Biochemist: The target is a CarD-like/TRCF RNAP-interacting domain-containing protein from Rhodococcus: MNLNIGDIFLYPHHGSVTVTKLTTRMFKDLPTEYVQFEVAQTGLSIEIPVAKAEALGVRNAISNDEVERVFDILRGPTVDDPSNWSRRYKANQEKLTVGGIFTVSEVIRDLMTRAQEKPLSAGEKRQLEHAMQLVISELVLAMKSDPDDTRRRIEEIYEPASTAAAATV

The starting nanobody, numbered sequentially, is: QVQLVESGGGLVQAGGSLRLSCAASRSTSPIEVFGWYRQAPGKQRELVADISLDEVLIYADSVKGRFTIARDNAKNTAYLQMNSLKPEDTAVYYCNARFDKSSPDQLWGQGTQVTVSS

Structural biologist: All structures and effects on binding here are computed predictions, not measurements.

Biochemist: What do Leu57→Trp and Tyr59→Val do in the nanobody's CDR2?

Structural biologist: Predicted binding is much weaker than at the start. Originally, Leu57 and Tyr59 form backbone hydrogen bonds with the target's strand residues Glu47 and Ser45, respectively, and both lie against Glu47. The mutant has no reliable pose, and neither mutation can be blamed individually.

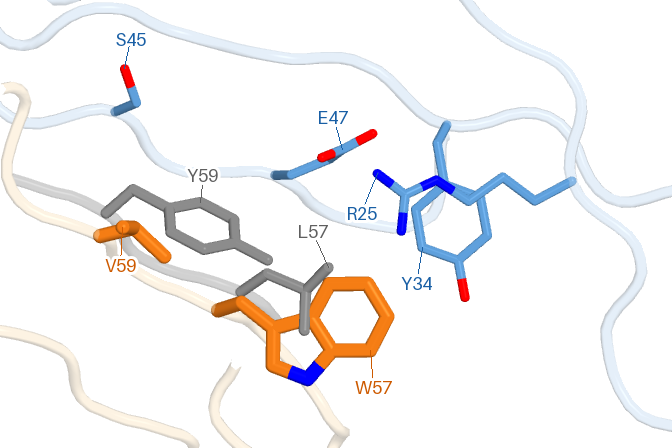
Leu57→Trp and Tyr59→Val near target Ser45 and Glu47, with old side chains gray, new ones orange and target residues blue. Throughout, dashed lines are the polar contacts of just the one model drawn; the description keeps to bonds found in a majority of the models.

Biochemist: And Tyr59→Gln alone?

Structural biologist: It scores far below the starting design. No dependable pose emerges, so glutamine's contacts are unknown. Losing the ring against the target's Glu47 may matter when nothing else compensates.

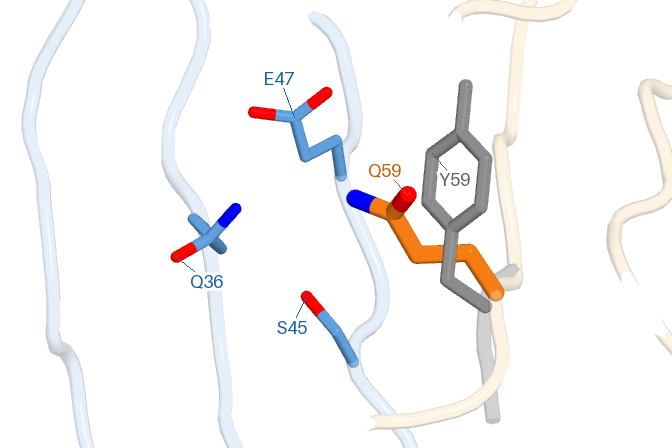
Tyr59→Gln near target Gln36, Ser45 and Glu47.

Biochemist: What about Asp54→Glu in CDR2 with Pro104→Arg in CDR3?

Structural biologist: Predicted binding is essentially unchanged. Asp54 rests against the target's helical Lys52 and hydrogen-bonds to it through backbone, whereas the longer glutamate only grazes target Pro49 and Leu56. Position 104 makes no lasting contact either way. The starting design stays.

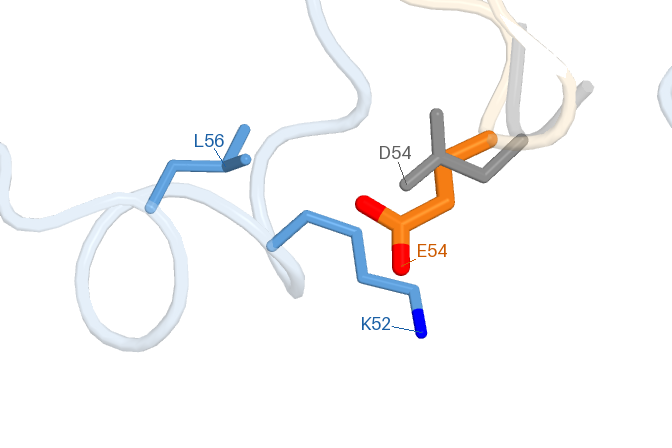
Asp54→Glu near target Lys52 and Leu56.

Biochemist: How do Val56→Pro and Leu57→Val fare?

Structural biologist: The modelled interface deteriorates sharply. Val56 normally nestles against the target's Ile48 and Leu56, with the nanobody's Leu57 bonded to target Glu47, but this design cannot be placed reliably. Proline might distort the paired backbone, though its effect isn't isolated.

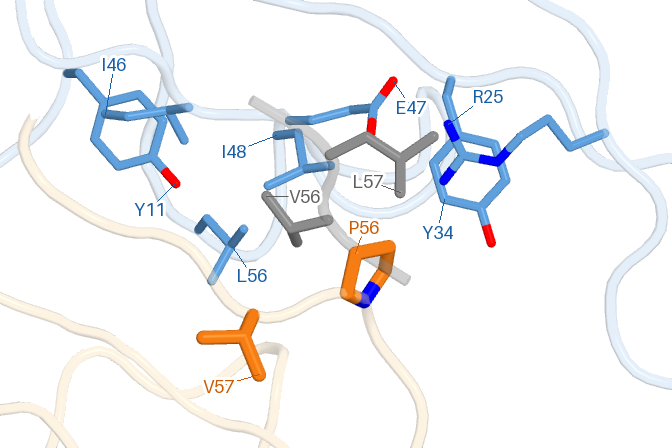
Val56→Pro and Leu57→Val near target Ile46, Glu47, Ile48 and Leu56.

Biochemist: Suppose we take Leu57→Phe with Tyr59→Ser?

Structural biologist: That scores about level with the start and isn't kept. Both backbone bonds survive, and phenylalanine adds contacts with target Arg25 and Tyr34. Serine loses tyrosine's contact with target Glu47, while the nanobody's framework Lys64 loses its salt bridge to target Glu38 and its contact with Ser45. Gains and losses may cancel.

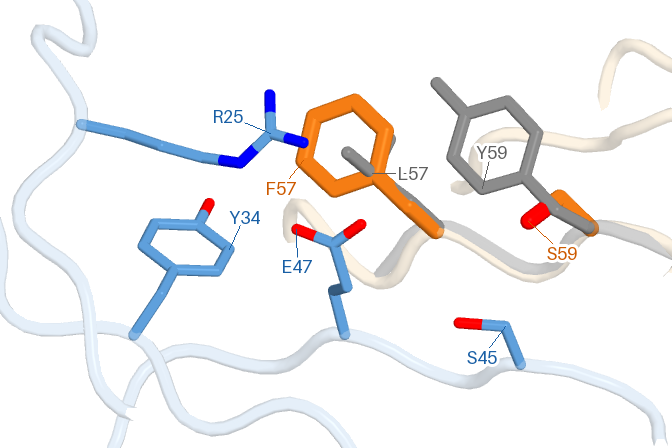
Leu57→Phe and Tyr59→Ser near target Arg25, Tyr34, Ser45 and Glu47.

Biochemist: And Asp54→Trp with Tyr59→Thr?

Structural biologist: The pair underperforms the start in silico. Tryptophan spreads over the target's Lys52, Ala55 and Leu56 but lacks the hydrogen bond to Lys52. Threonine keeps the backbone bond to target Ser45 without reaching Glu47. Either loss could contribute.

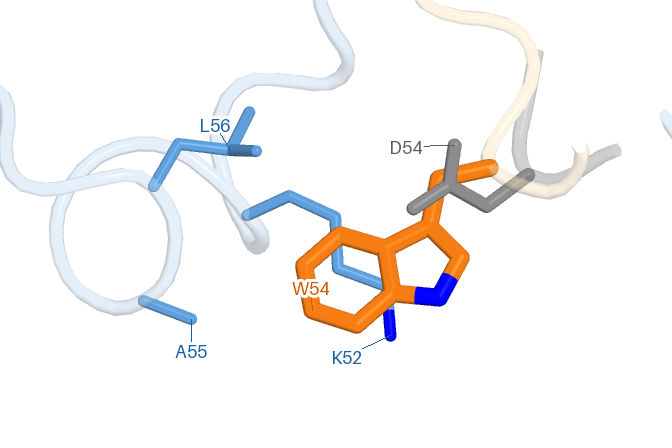
Asp54→Trp near target Lys52, Ala55 and Leu56.

Biochemist: What happens with Asp54→Glu and Glu55→Gly?

Structural biologist: Predicted binding is stronger, making this the best design so far. Glu55 leaned on the target's Phe27; glycine instead makes a backbone hydrogen bond to target Tyr34, and the nanobody's Leu57 now reaches target Arg25. Glu54 trades aspartate's hydrogen bond for light contacts around target Lys52. Having no side chain may let Gly55 approach more closely, although the mutations aren't separated. Both carry forward.

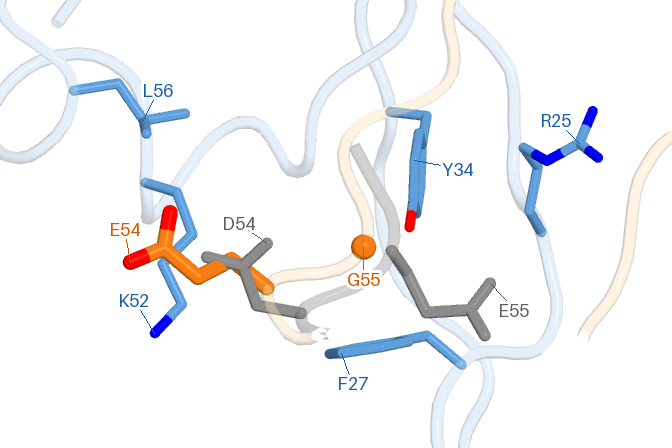
Glu55→Gly and Asp54→Glu near target Arg25, Phe27, Tyr34 and Lys52.

Biochemist: From there, what of Glu54→Leu and Ile58→Met?

Structural biologist: The design is far inferior by the score. Leucine brushes the same target residues as glutamate, but has no charge to complement Lys52. Ile58 sits against the target's Leu44 and Ile46; methionine keeps Ile46 but exchanges Leu44 for His14. A flexible chain may fit that hydrophobic patch less well, but either mutation could be responsible.

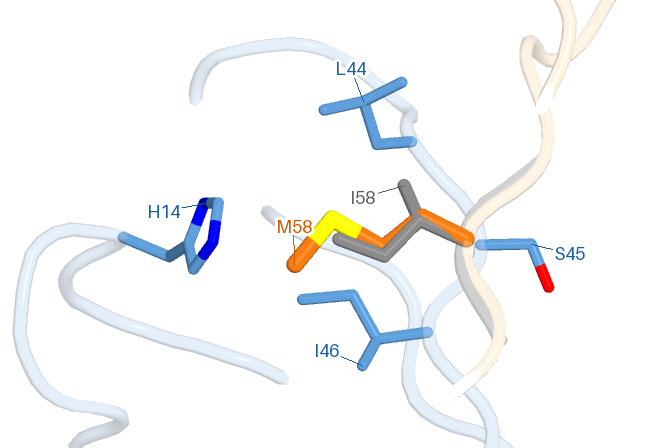
Ile58→Met near target His14, Leu44 and Ile46.

Biochemist: And Leu53→His, also in CDR2, with Ile58→Val?

Structural biologist: It scores far below the best design so far. Histidine, like leucine, only skims the target's Phe27 and Lys28. Valine, one carbon shorter than isoleucine, retains target Leu44 but loses Ile46. That suggests an underfilled patch, though histidine may share the cost.

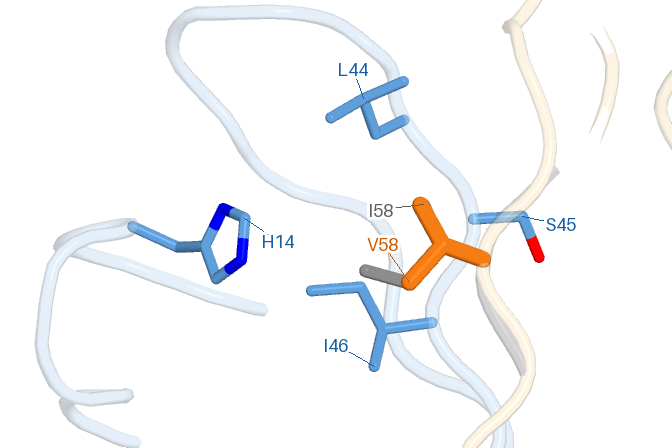
Ile58→Val near target His14, Leu44 and Ile46.

Biochemist: What does Leu53→Phe do by itself?

Structural biologist: Predicted binding is weaker. The ring has the same glancing contact with target Phe27 and Lys28 as leucine, so the contacts don't explain the decline.

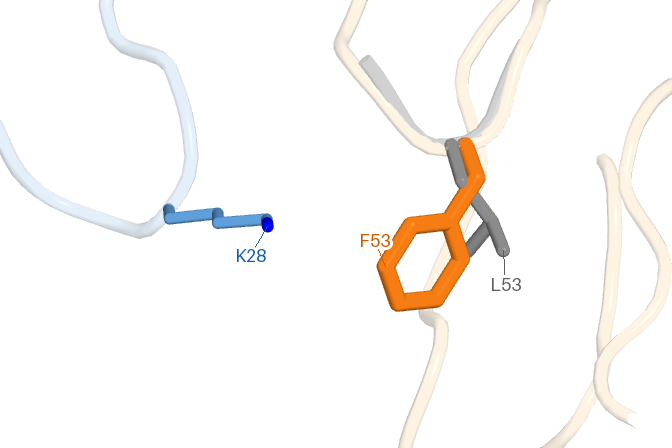
Leu53→Phe near target Lys28.

Biochemist: How about Phe99→Arg in CDR3?

Structural biologist: It outperforms the best design so far in silico and is kept. Neither the aromatic ring nor the positively charged arginine contacts the target consistently, so any benefit is presumably indirect.

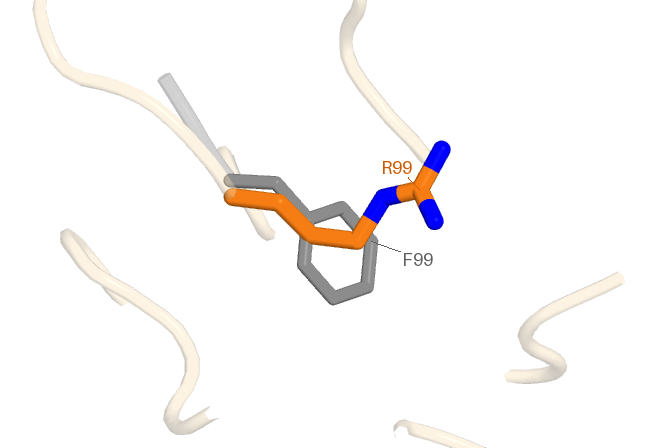
Phe99→Arg, with no target residue close enough to be drawn.

Biochemist: With Arg99 in place, what does Val56→Thr do?

Structural biologist: The modelled interface deteriorates greatly. Threonine still meets the target's Ile48 but loses its Leu56. It has nearly valine's shape, with a hydroxyl replacing a methyl, so polarity is probably unwelcome between these hydrophobic side chains.

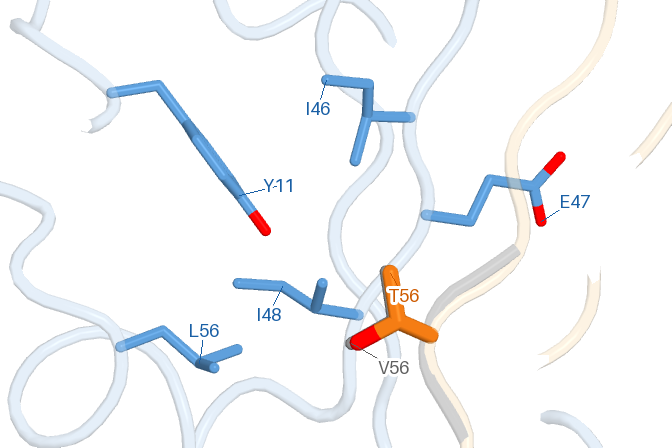
Val56→Thr near target Ile46, Ile48 and Leu56.

Biochemist: And Gly55→Trp?

Structural biologist: Predicted binding is far weaker. Tryptophan lies against target Phe27, but the backbone bond to Tyr34 disappears, and the nanobody's Glu54 loses contact with target Lys52. As with the original glutamate, a side chain here seems to cost the close approach to Tyr34.

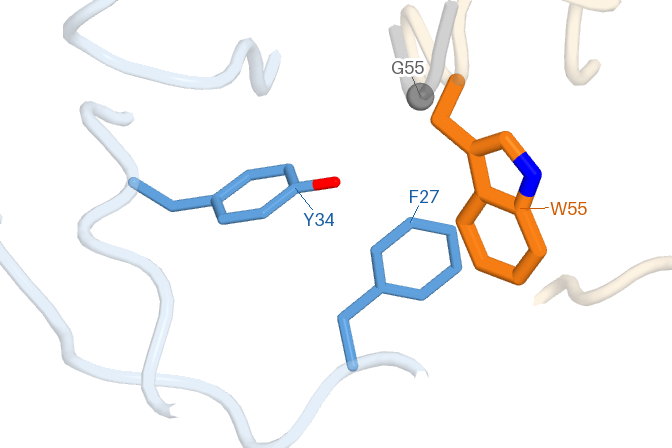
Gly55→Trp near target Phe27 and Tyr34.

Biochemist: What about Val56→Asn?

Structural biologist: It scores far below the best design so far. Valine's fit against target Ile48 and Leu56 gives way to an uncertain pose. A polar amide plausibly suits this greasy spot poorly.

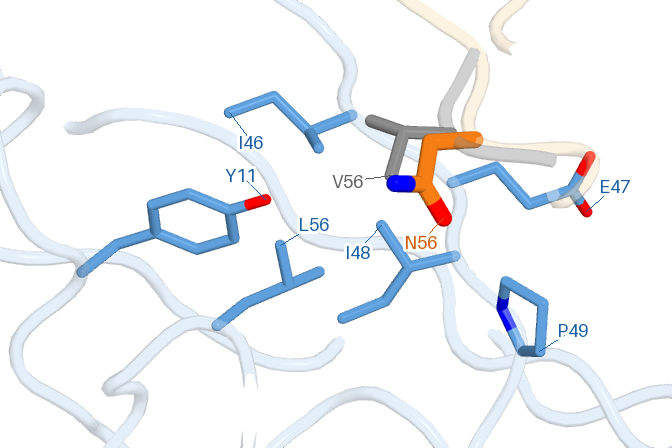
Val56→Asn near target Ile46, Ile48 and Leu56.

Biochemist: And Val56→Leu?

Structural biologist: It is inferior by the score, though less severely than the polar replacements. Leucine keeps contact with the target's Ile48 but misses the target's Leu56. Hydrophobicity alone seems insufficient; valine's compact shape probably matters too.

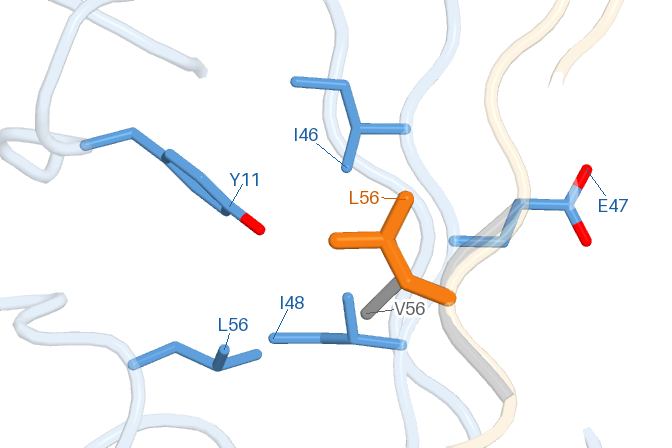
Val56→Leu near target Ile46, Ile48 and Leu56.

Biochemist: Which design is best overall?

Structural biologist: The one carrying Asp54→Glu, Glu55→Gly and Phe99→Arg. Its predicted binding is much stronger than at the start, with moderate confidence in the modelled interface. Its sequence is: QVQLVESGGGLVQAGGSLRLSCAASRSTSPIEVFGWYRQAPGKQRELVADISLEGVLIYADSVKGRFTIARDNAKNTAYLQMNSLKPEDTAVYYCNARRDKSSPDQLWGQGTQVTVSS

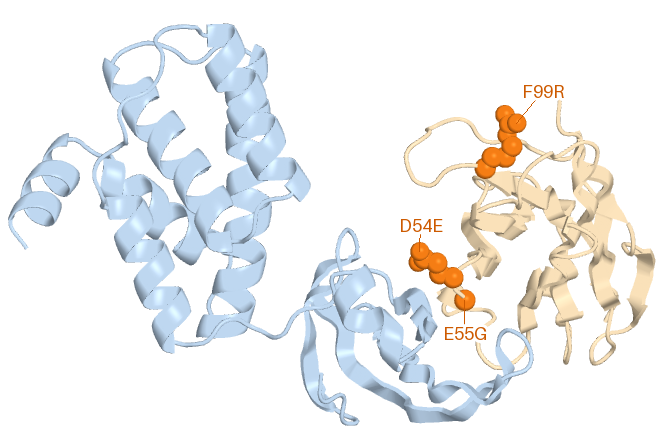
The whole final complex, with the target pale blue, the nanobody pale orange and side chains that differ from the start as orange spheres.

Biochemist: So what does this target want from a binder?

Structural biologist: The predictions favor a CDR2 that pairs with the target's strand, through backbone bonds from Leu57 to target Glu47 and from Tyr59 to target Ser45. Hydrophobic side chains flank this pairing: compact Val56 against target Ile48 and Leu56, and Ile58 spanning target Leu44 and Ile46. Gly55 appears to make room for a bond to target Tyr34, while an acidic residue at 54 sits by target Lys52. In the nanobody, leucine is preferred at 53 and arginine at 99, for reasons the contacts don't reveal.

The predictions disfavor polar or larger residues at 56, bulk at 55 and, less certainly, replacing Ile58. Tyr59 is best retained, since its replacement was tolerated only as serine alongside Phe57.